Interviewer: We start with a 126-residue nanobody against a GntR family transcriptional regulator from Flavobacteriaceae.

The target: MVQKITLRDQVKNFLQDQMINGELSFGERISLPVLAKKLNVSVTPIREALTQLQHADIVEAIPNRGFFLPQPNIEKVSELYPIIANLEYLGVSESSYNKKDIDTLEKLFEKENSYNNPVDRIQSDIKFHQILLKNYKNDSLKNILYDLKLRVFIYEFYYMKDANLAKVSSDYHKNVIASIKNGNTLKAAELIKESWLTSIPFIQGYFKQKTS

The starting design: QVQLQESGGGLVAAGGSLRLSCAASGNFEKILYMGWYRQAPGKERELVASITSVGNTIYADSVKGRFTISRDNAKNTVYLAMASLKPEDTAVYYCAAWVEQKSSKGPLFYTVKFYWGQGTQVTVSS

Structure prediction before any mutation:
């Protein structure tokens, strides 16, 4: 029998979808009635799930105001992105890729070049990273990465709004594929780590201008 | 620590050309990004051009088609070829690098930081 995903996991997936579709952004209120309706449950278990996500720093609770996505915090970008970068380095460096995996990555990359909006771009990026890690056997690492990425998807949405920055991301993907094709998985892992670290100053610069 | 050494500035007539270079040295894991910024008197420092370790380039609109950035990863050196120079290009040009440094606290505490050169003056006479 297939294990059902928890309500907390269903709420995580819904929040991710809202963020990458541009329907939920920094500092916005999370609607418990909308969640309850979408997930076909009452509001009480939704509140319990959001409280668990608050303890995981994915959402914030404001007394008498409800649950919200956190405000932008450029110091958190400096903290979270290096962790994500190093965990993906580990996962990719210990992965193996066959010809079917490479063909899948190449097809995704070819479509990525035609995208001109942040929704398609971030969905493509998420899929690219999923394929890179699909054969990695440590589910604990993948679960940690998912939670960390959930805290940063909204920063990635703003990054992908800029066509120049989306091109930076695509060029890293191109070089990752090339490295895998040459049998150099360690270089591919280094490039993935570099991609995450290279994003930091661009994201911080964007939000520094908005807050000043 | 990382040190950035610029060279190639000077005085040139309008329509002329200059080539700036910047070499990075010191203790680092990886130089992720290198670029050129400029600051005219009384103005804020602005990006001119940047280049990533995989060769992706970004240019300010005001210099597109006239300036070309390139990078030699083996030498940790960035170049800015400036052509068709205009008096409004007059500024102090700064090399900058986004650098991954090894952290003394362990691998999950890696530090990434901007480093700046001392600057080189470019003056374009009308």
């Amino acid at each position: 029998m297939v294990q059902k995903i928890t309500l907390r996991d269903q709420v995580k997936n819904f929040l991710q979808d809202q963020m990458i579709n541009g329907e939920l952004s920094f500092g916005e209120r999370i609607s418990l009635p909308v969640l309850a309706k979408k997930l076909n449950v009452s509001v009480t278990p939704i509140r319990e799930a959001l409280t668990q996500l608050q303890h995981a720093d994915i959402v914030e609770a404001i007394p008498n105001r409800g649950f919200f996505l956190p405000q932008p915090n450029i110091e958190k970008v400096s903290e979270l992105y290096p962790i994500i970068a190093n965990l993906e380095y580990l996962g990719v460096s210990e992965s193996s890729y066959n010809k079917k995996d490479i063909d899948t990555l190449e097809k995704l990359f070819e479509k990525e070049n035609s995208y001109n909006n942040p929704v398609d771009r971030i969905q493509s990026d998420i899929k690219f990273h999923q394929i890179l890690l699909k054969n990695y056997k440590n589910d604990s690492l993948k679960n940690i990465l998912y939670d960390l990425k959930l805290r940063v998807f909204i920063y990635e949405f703003y990054y992908m709004k800029d066509a120049n920055l989306a091109k930076v991301s695509s060029d890293y993907h191109k070089n990752v594929i090339a490295s895998i094709k040459n049998g150099n998985t360690l270089k591919a892992a280094e490039l993935i780590k570099e991609s995450w670290l290279t994003s930091i100053p661009f994201i911080q610069g964007y939000f520094k201008q908005k807050t000043s | 620590q990382v040190q950035l050494q610029e060279s190639g500035g000077g005085l040139v007539a309008a329509g002329g050309s200059l080539r700036l270079s910047c070499a990075a040295s010191g203790n680092f894991e990886k130089i992720l990004y290198m670029g050129w910024y400029r600051q005219a008197p009384g103005k804020e420092r602005e990006l001119v051009a940047s280049i990533t370790s995989v060769g992706n380039t970004i240019y300010a609109d005001s210099v597109k088609g006239r300036f070309t950035i390139s990078r030699d990863n083996a030498k940790n050196t960035v170049y800015l070829a400036m052509a068709s120079l205009k008096p409004e290009d007059t500024a102090v040009y700064y090399c900058a690098a986004w650098v991954e440094q090894k952290s003394s606290k362990g691998p999950l505490f890696y530090t990434v930081k901007f480093y700046w050169g001392q600057g080189t003056q470019v003056t374009v006479s009308s």

Numbering each chain sequentially, without an antibody scheme, how does the binder sit?

Designer: The structures and effects on binding are all computed predictions, not measurements. The binder lies against target helices. Its CDR2 meets the target's stretch from Asn164 to Asn175, while CDR1 and CDR3 cover Leu197, Pro201 and Phe202. Binder Lys30 and Glu100 form salt bridges with target Glu194 and Lys193, respectively.

Interviewer: Is the W98Y mutant predicted to bind less or more avidly than the start?

Designer: Less avidly. In CDR3, Trp98 rests against target Ile200 and Pro201 and hydrogen-bonds to the Leu197 backbone. Tyrosine keeps only Pro201, so the larger indole presumably fits this patch better.

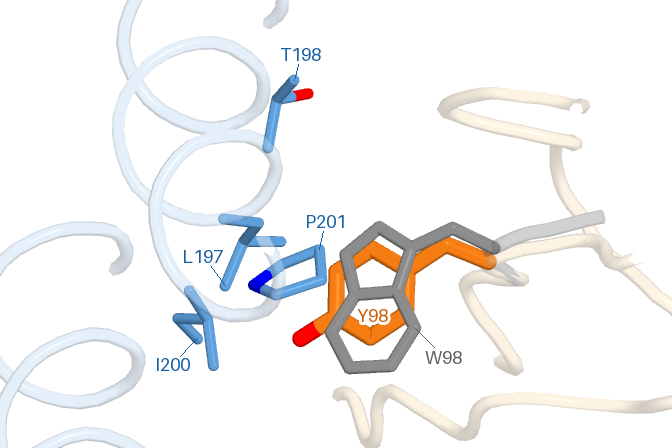
W98Y beside target Leu197, Ile200 and Pro201, with the old side chain gray, the new one orange and target residues blue. The close-ups each come from a single predicted structure, whose polar contacts are dashed; only those that persist from model to model count as bonds in the text.

Interviewer: Would you tag T52V+W98I better, worse or a tie?

Designer: Far worse, by prediction. Binder Thr52 only grazes target Val168, Tyr172 and Thr198, so losing Trp98 is the likelier cause. But the mutant cannot be placed reliably, and neither mutation is isolated.

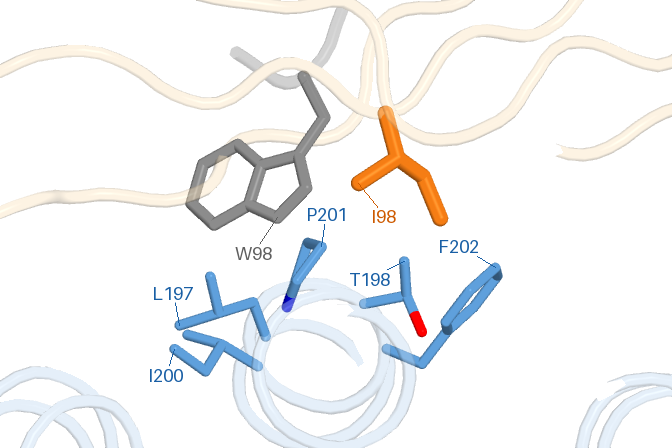
W98I near target Leu197, Ile200 and Pro201.

Interviewer: Is N56F worth pursuing?

Designer: No, it is expected to bind far worse. In CDR2, Asn56 touches target Val168 and hydrogen-bonds to Asp171. Phenylalanine is bulkier and cannot make that bond, a plausible explanation, though its placement is uncertain.

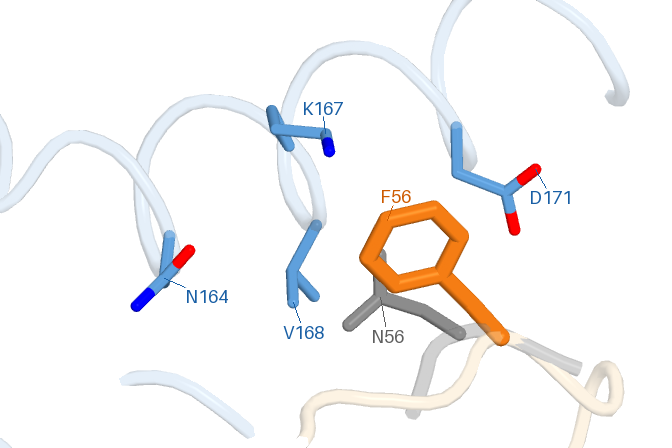
N56F near target Lys167, Val168 and Asp171.

Interviewer: In which direction does I58Y push predicted binding?

Designer: Steeply downward. Binder Ile58 nestles among target Asn164, Val168 and Phe202. A tyrosine ring may not fit there, but no dependable structure emerges to show it.

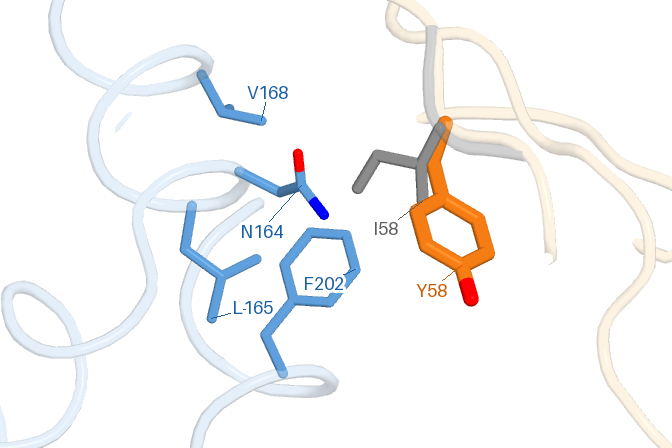
I58Y, overlaid on the earlier design's pose, near target Asn164, Val168 and Phe202.

Interviewer: Does L32M+T52I+N56R bind less or more avidly?

Designer: Less avidly, in the prediction, so we keep the start. It replaces binder Leu32, which lies against target Glu194 and Leu197, and enlarges two CDR2 residues. Arginine could in principle pair with target Asp171, but the docking is too uncertain to assign blame.

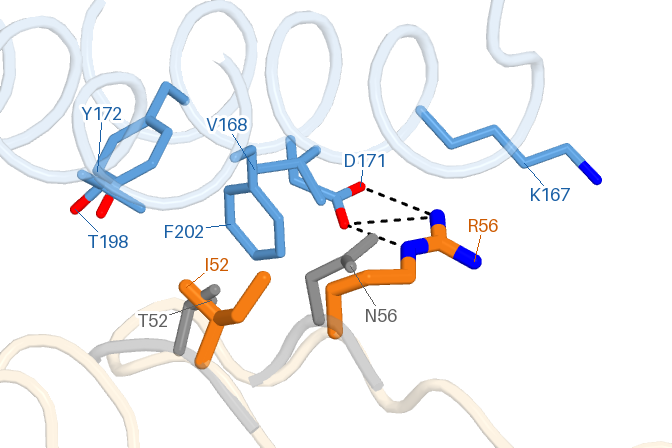
N56R and T52I near target Val168, Asp171 and Thr198.

Interviewer: Better, worse or a tie for N56T?

Designer: Far better, as modelled, making it the best design so far. Threonine keeps the hydrogen bond to target Asp171 and the Val168 contact, and adds Lys167. Binder Thr52 also settles against Val168. A short, branched side chain probably suits this spot by offering both a hydroxyl and a methyl.

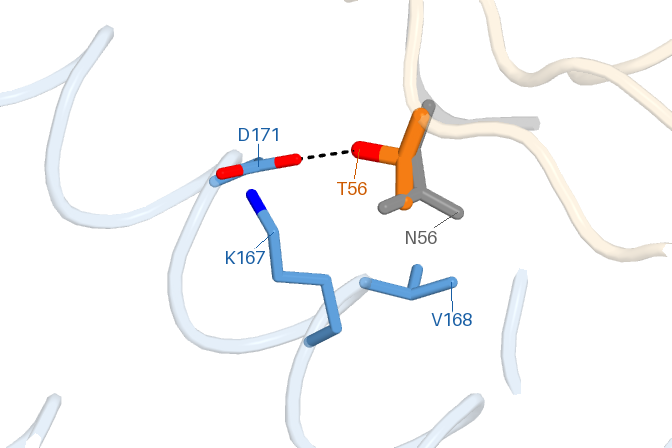
N56T near target Lys167, Val168 and Asp171.

Interviewer: On that background, is S50R+V54A+I58E worth pursuing?

Designer: No, predicted binding is far worse, with no trustworthy pose. Alanine shortens binder Val54, which touches target Asp171, Tyr172 and Asn175. The other mutations put charges at positions near the target's hydrophobic Phe202. Any of these could hurt.

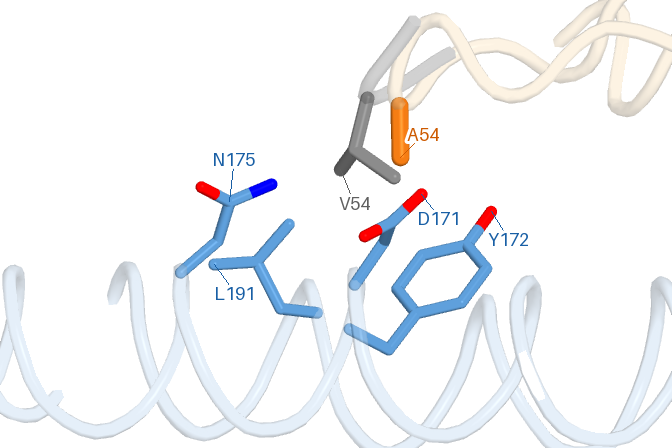
V54A near target Asp171, Tyr172 and Asn175.

Interviewer: Which way does Y33I push binding?

Designer: Nowhere much in the prediction, so it is set aside. This CDR1 position keeps target Phe202 and trades Pro201 for Thr198. Meanwhile, binder Trp98 loses its hydrogen bond and its contact with target Ile200, and binder Phe114 leaves Pro201. Gains and losses may cancel.

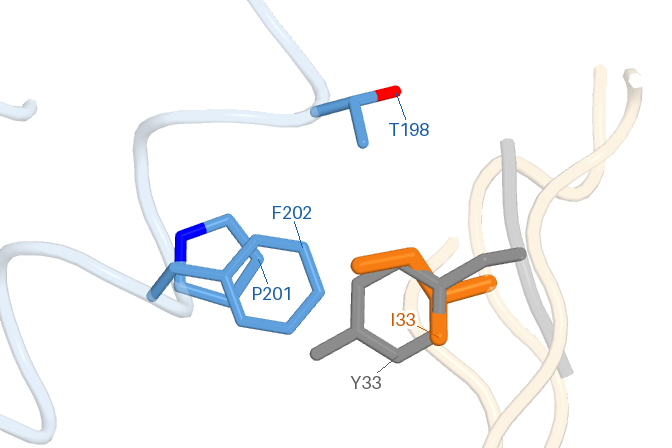
Y33I near target Thr198, Pro201 and Phe202.

Interviewer: Is T52V+V54I+Y110T expected to bind less or more avidly?

Designer: More avidly, and it becomes the best design so far. Binder Val52, with a methyl replacing a hydroxyl, reaches target Thr198 as well as Val168. Binder Ile54 keeps target Asp171 and Tyr172 but drops Asn175. In CDR3, where Tyr110 merely brushes target Asn86, Thr110 hydrogen-bonds to Asn86 and Lys193 and touches Leu197. No single mutation can take the credit.

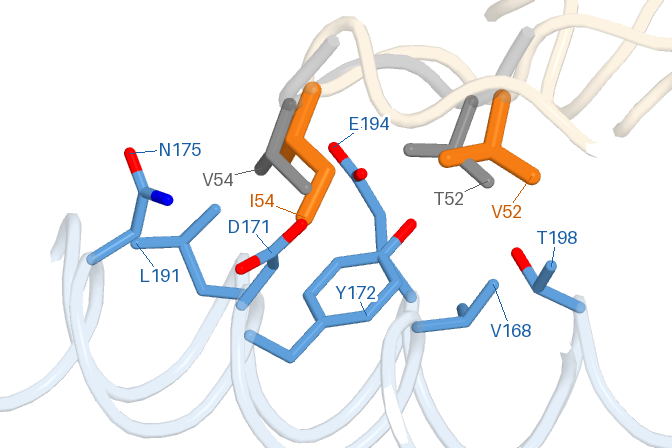
V54I and T52V near target Val168, Asp171, Tyr172 and Thr198.

Interviewer: How would you tag L108Q+F114L?

Designer: A predicted tie, so it is not kept. Binder Leu108 only skims target Asn86, while binder Phe114 leans on Pro201. Neither replacement holds a contact, and binder Val52 slips off Thr198, suggesting these contacts matter little here.

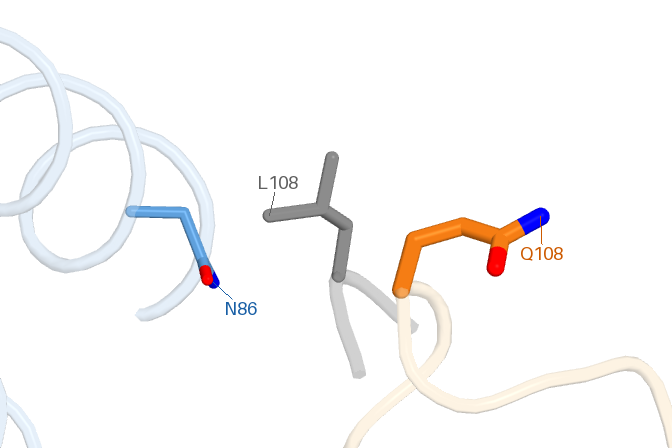
L108Q near target Asn86.

Interviewer: Is T56Y+Y59L worth pursuing?

Designer: No, it is modelled to bind worse. Binder Tyr56 hydrogen-bonds to target Asn164, but threonine's bond to Asp171 is gone. Binder position 59 loses its backbone bond to Asn164, and neighbouring Ile58 leaves target Val168. Abandoning Asp171 may be costly, though either mutation could be responsible.

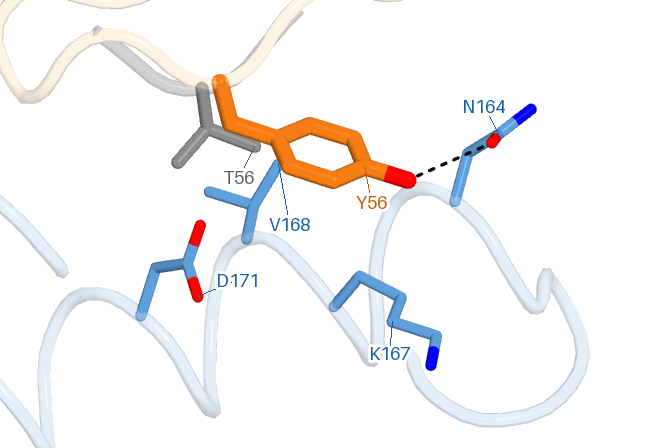
T56Y near target Asn164, Val168 and Asp171.

Interviewer: Where does L32D+S50T+F114S push predicted binding?

Designer: Downward. Binder Asp32 gives up leucine's contact with target Leu197 and brings a negative charge beside Glu194, which probably repels it. Binder Thr50 remains marginal, Ser114 misses target Pro201, and binder Ser53 loses its hydrogen bond to target Tyr172, so the cause may be shared.

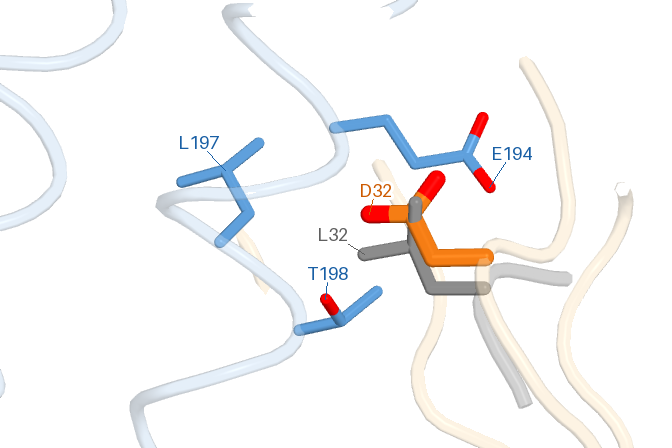
L32D near target Glu194 and Leu197.

Interviewer: Does L108Y bind less or more avidly than the best design so far?

Designer: About equally, by prediction, so leucine stays. The ring makes fuller contact with target Asn86, but covering that polar side chain apparently adds little.

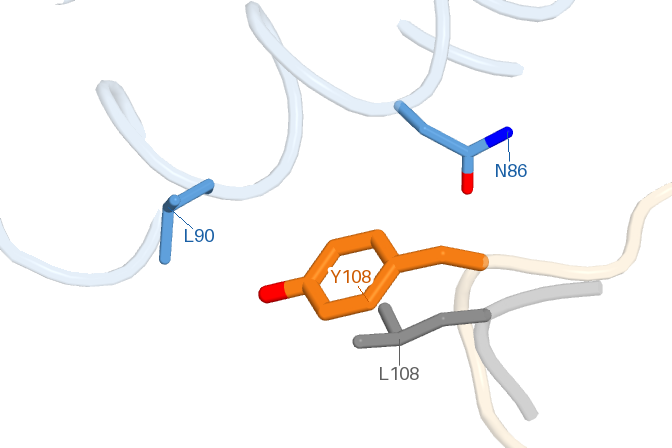
L108Y near target Asn86 and Leu90.

Interviewer: Better, worse or a tie for E100T+T110S?

Designer: A computed tie, and neither is kept. Binder Glu100's salt bridge to target Lys193 disappears, as do Thr110's hydrogen bonds to target Asn86 and Lys193. The contacts don't explain why this costs so little.

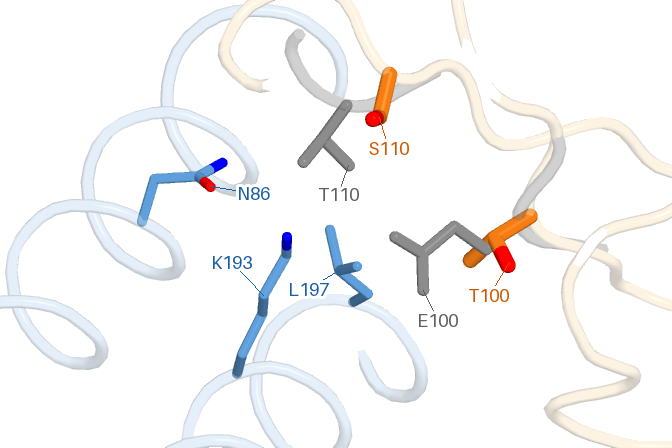
T110S and E100T near target Asn86, Lys193 and Leu197.

Interviewer: Is Y33I+F114L worth pursuing?

Designer: Yes, it is predicted to bind better, and both carry forward. Binder Ile33 spans target Thr198, Pro201 and Phe202. The binder's Leu114 makes no lasting contact, but its Val112 gains target Pro201, its Val52 gains Phe202 and its Glu100 gains Leu197. That packing may outweigh the losses, which include hydrogen bonds from binder Ser53 and Trp98. Each mutation appeared earlier in a tie, so the benefit seems to depend on the surrounding residues.

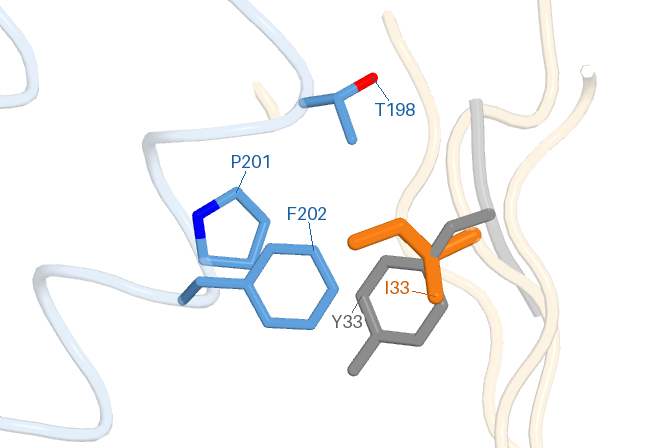
Y33I near target Thr198, Pro201 and Phe202.

Interviewer: Which design is best overall?

Designer: The one carrying Y33I+T52V+V54I+N56T+Y110T+F114L, predicted to bind far better than the start, with a confidently modelled interface.

Its sequence: QVQLQESGGGLVAAGGSLRLSCAASGNFEKILIMGWYRQAPGKERELVASIVSIGTTIYADSVKGRFTISRDNAKNTVYLAMASLKPEDTAVYYCAAWVEQKSSKGPLFTTVKLYWGQGTQVTVSS

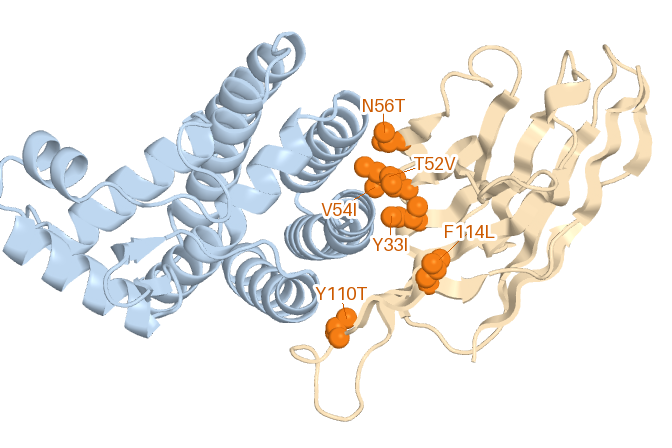
The final complex, with the target pale blue, the binder pale orange and side chains that differ from the start as orange spheres.

Interviewer: What does this target want from a binder?

Designer: The predictions favor a compact hydrogen-bonding residue at binder position 56, facing target Asp171, with threonine the clearest single gain. They favor keeping binder Trp98 against target Pro201 and Ile58 against target Phe202. Combined mutations also suggest branched hydrophobic side chains at binder positions 32, 33, 52 and 54, covering target Val168, Tyr172 and the patch from Leu197 to Phe202. Binder positions 100, 108, 110 and 114 look more tolerant. The predictions disfavor aromatic rings at 56 or 58 and smaller replacements for Trp98, and, less certainly, an acid beside target Glu194 or charges near target Phe202.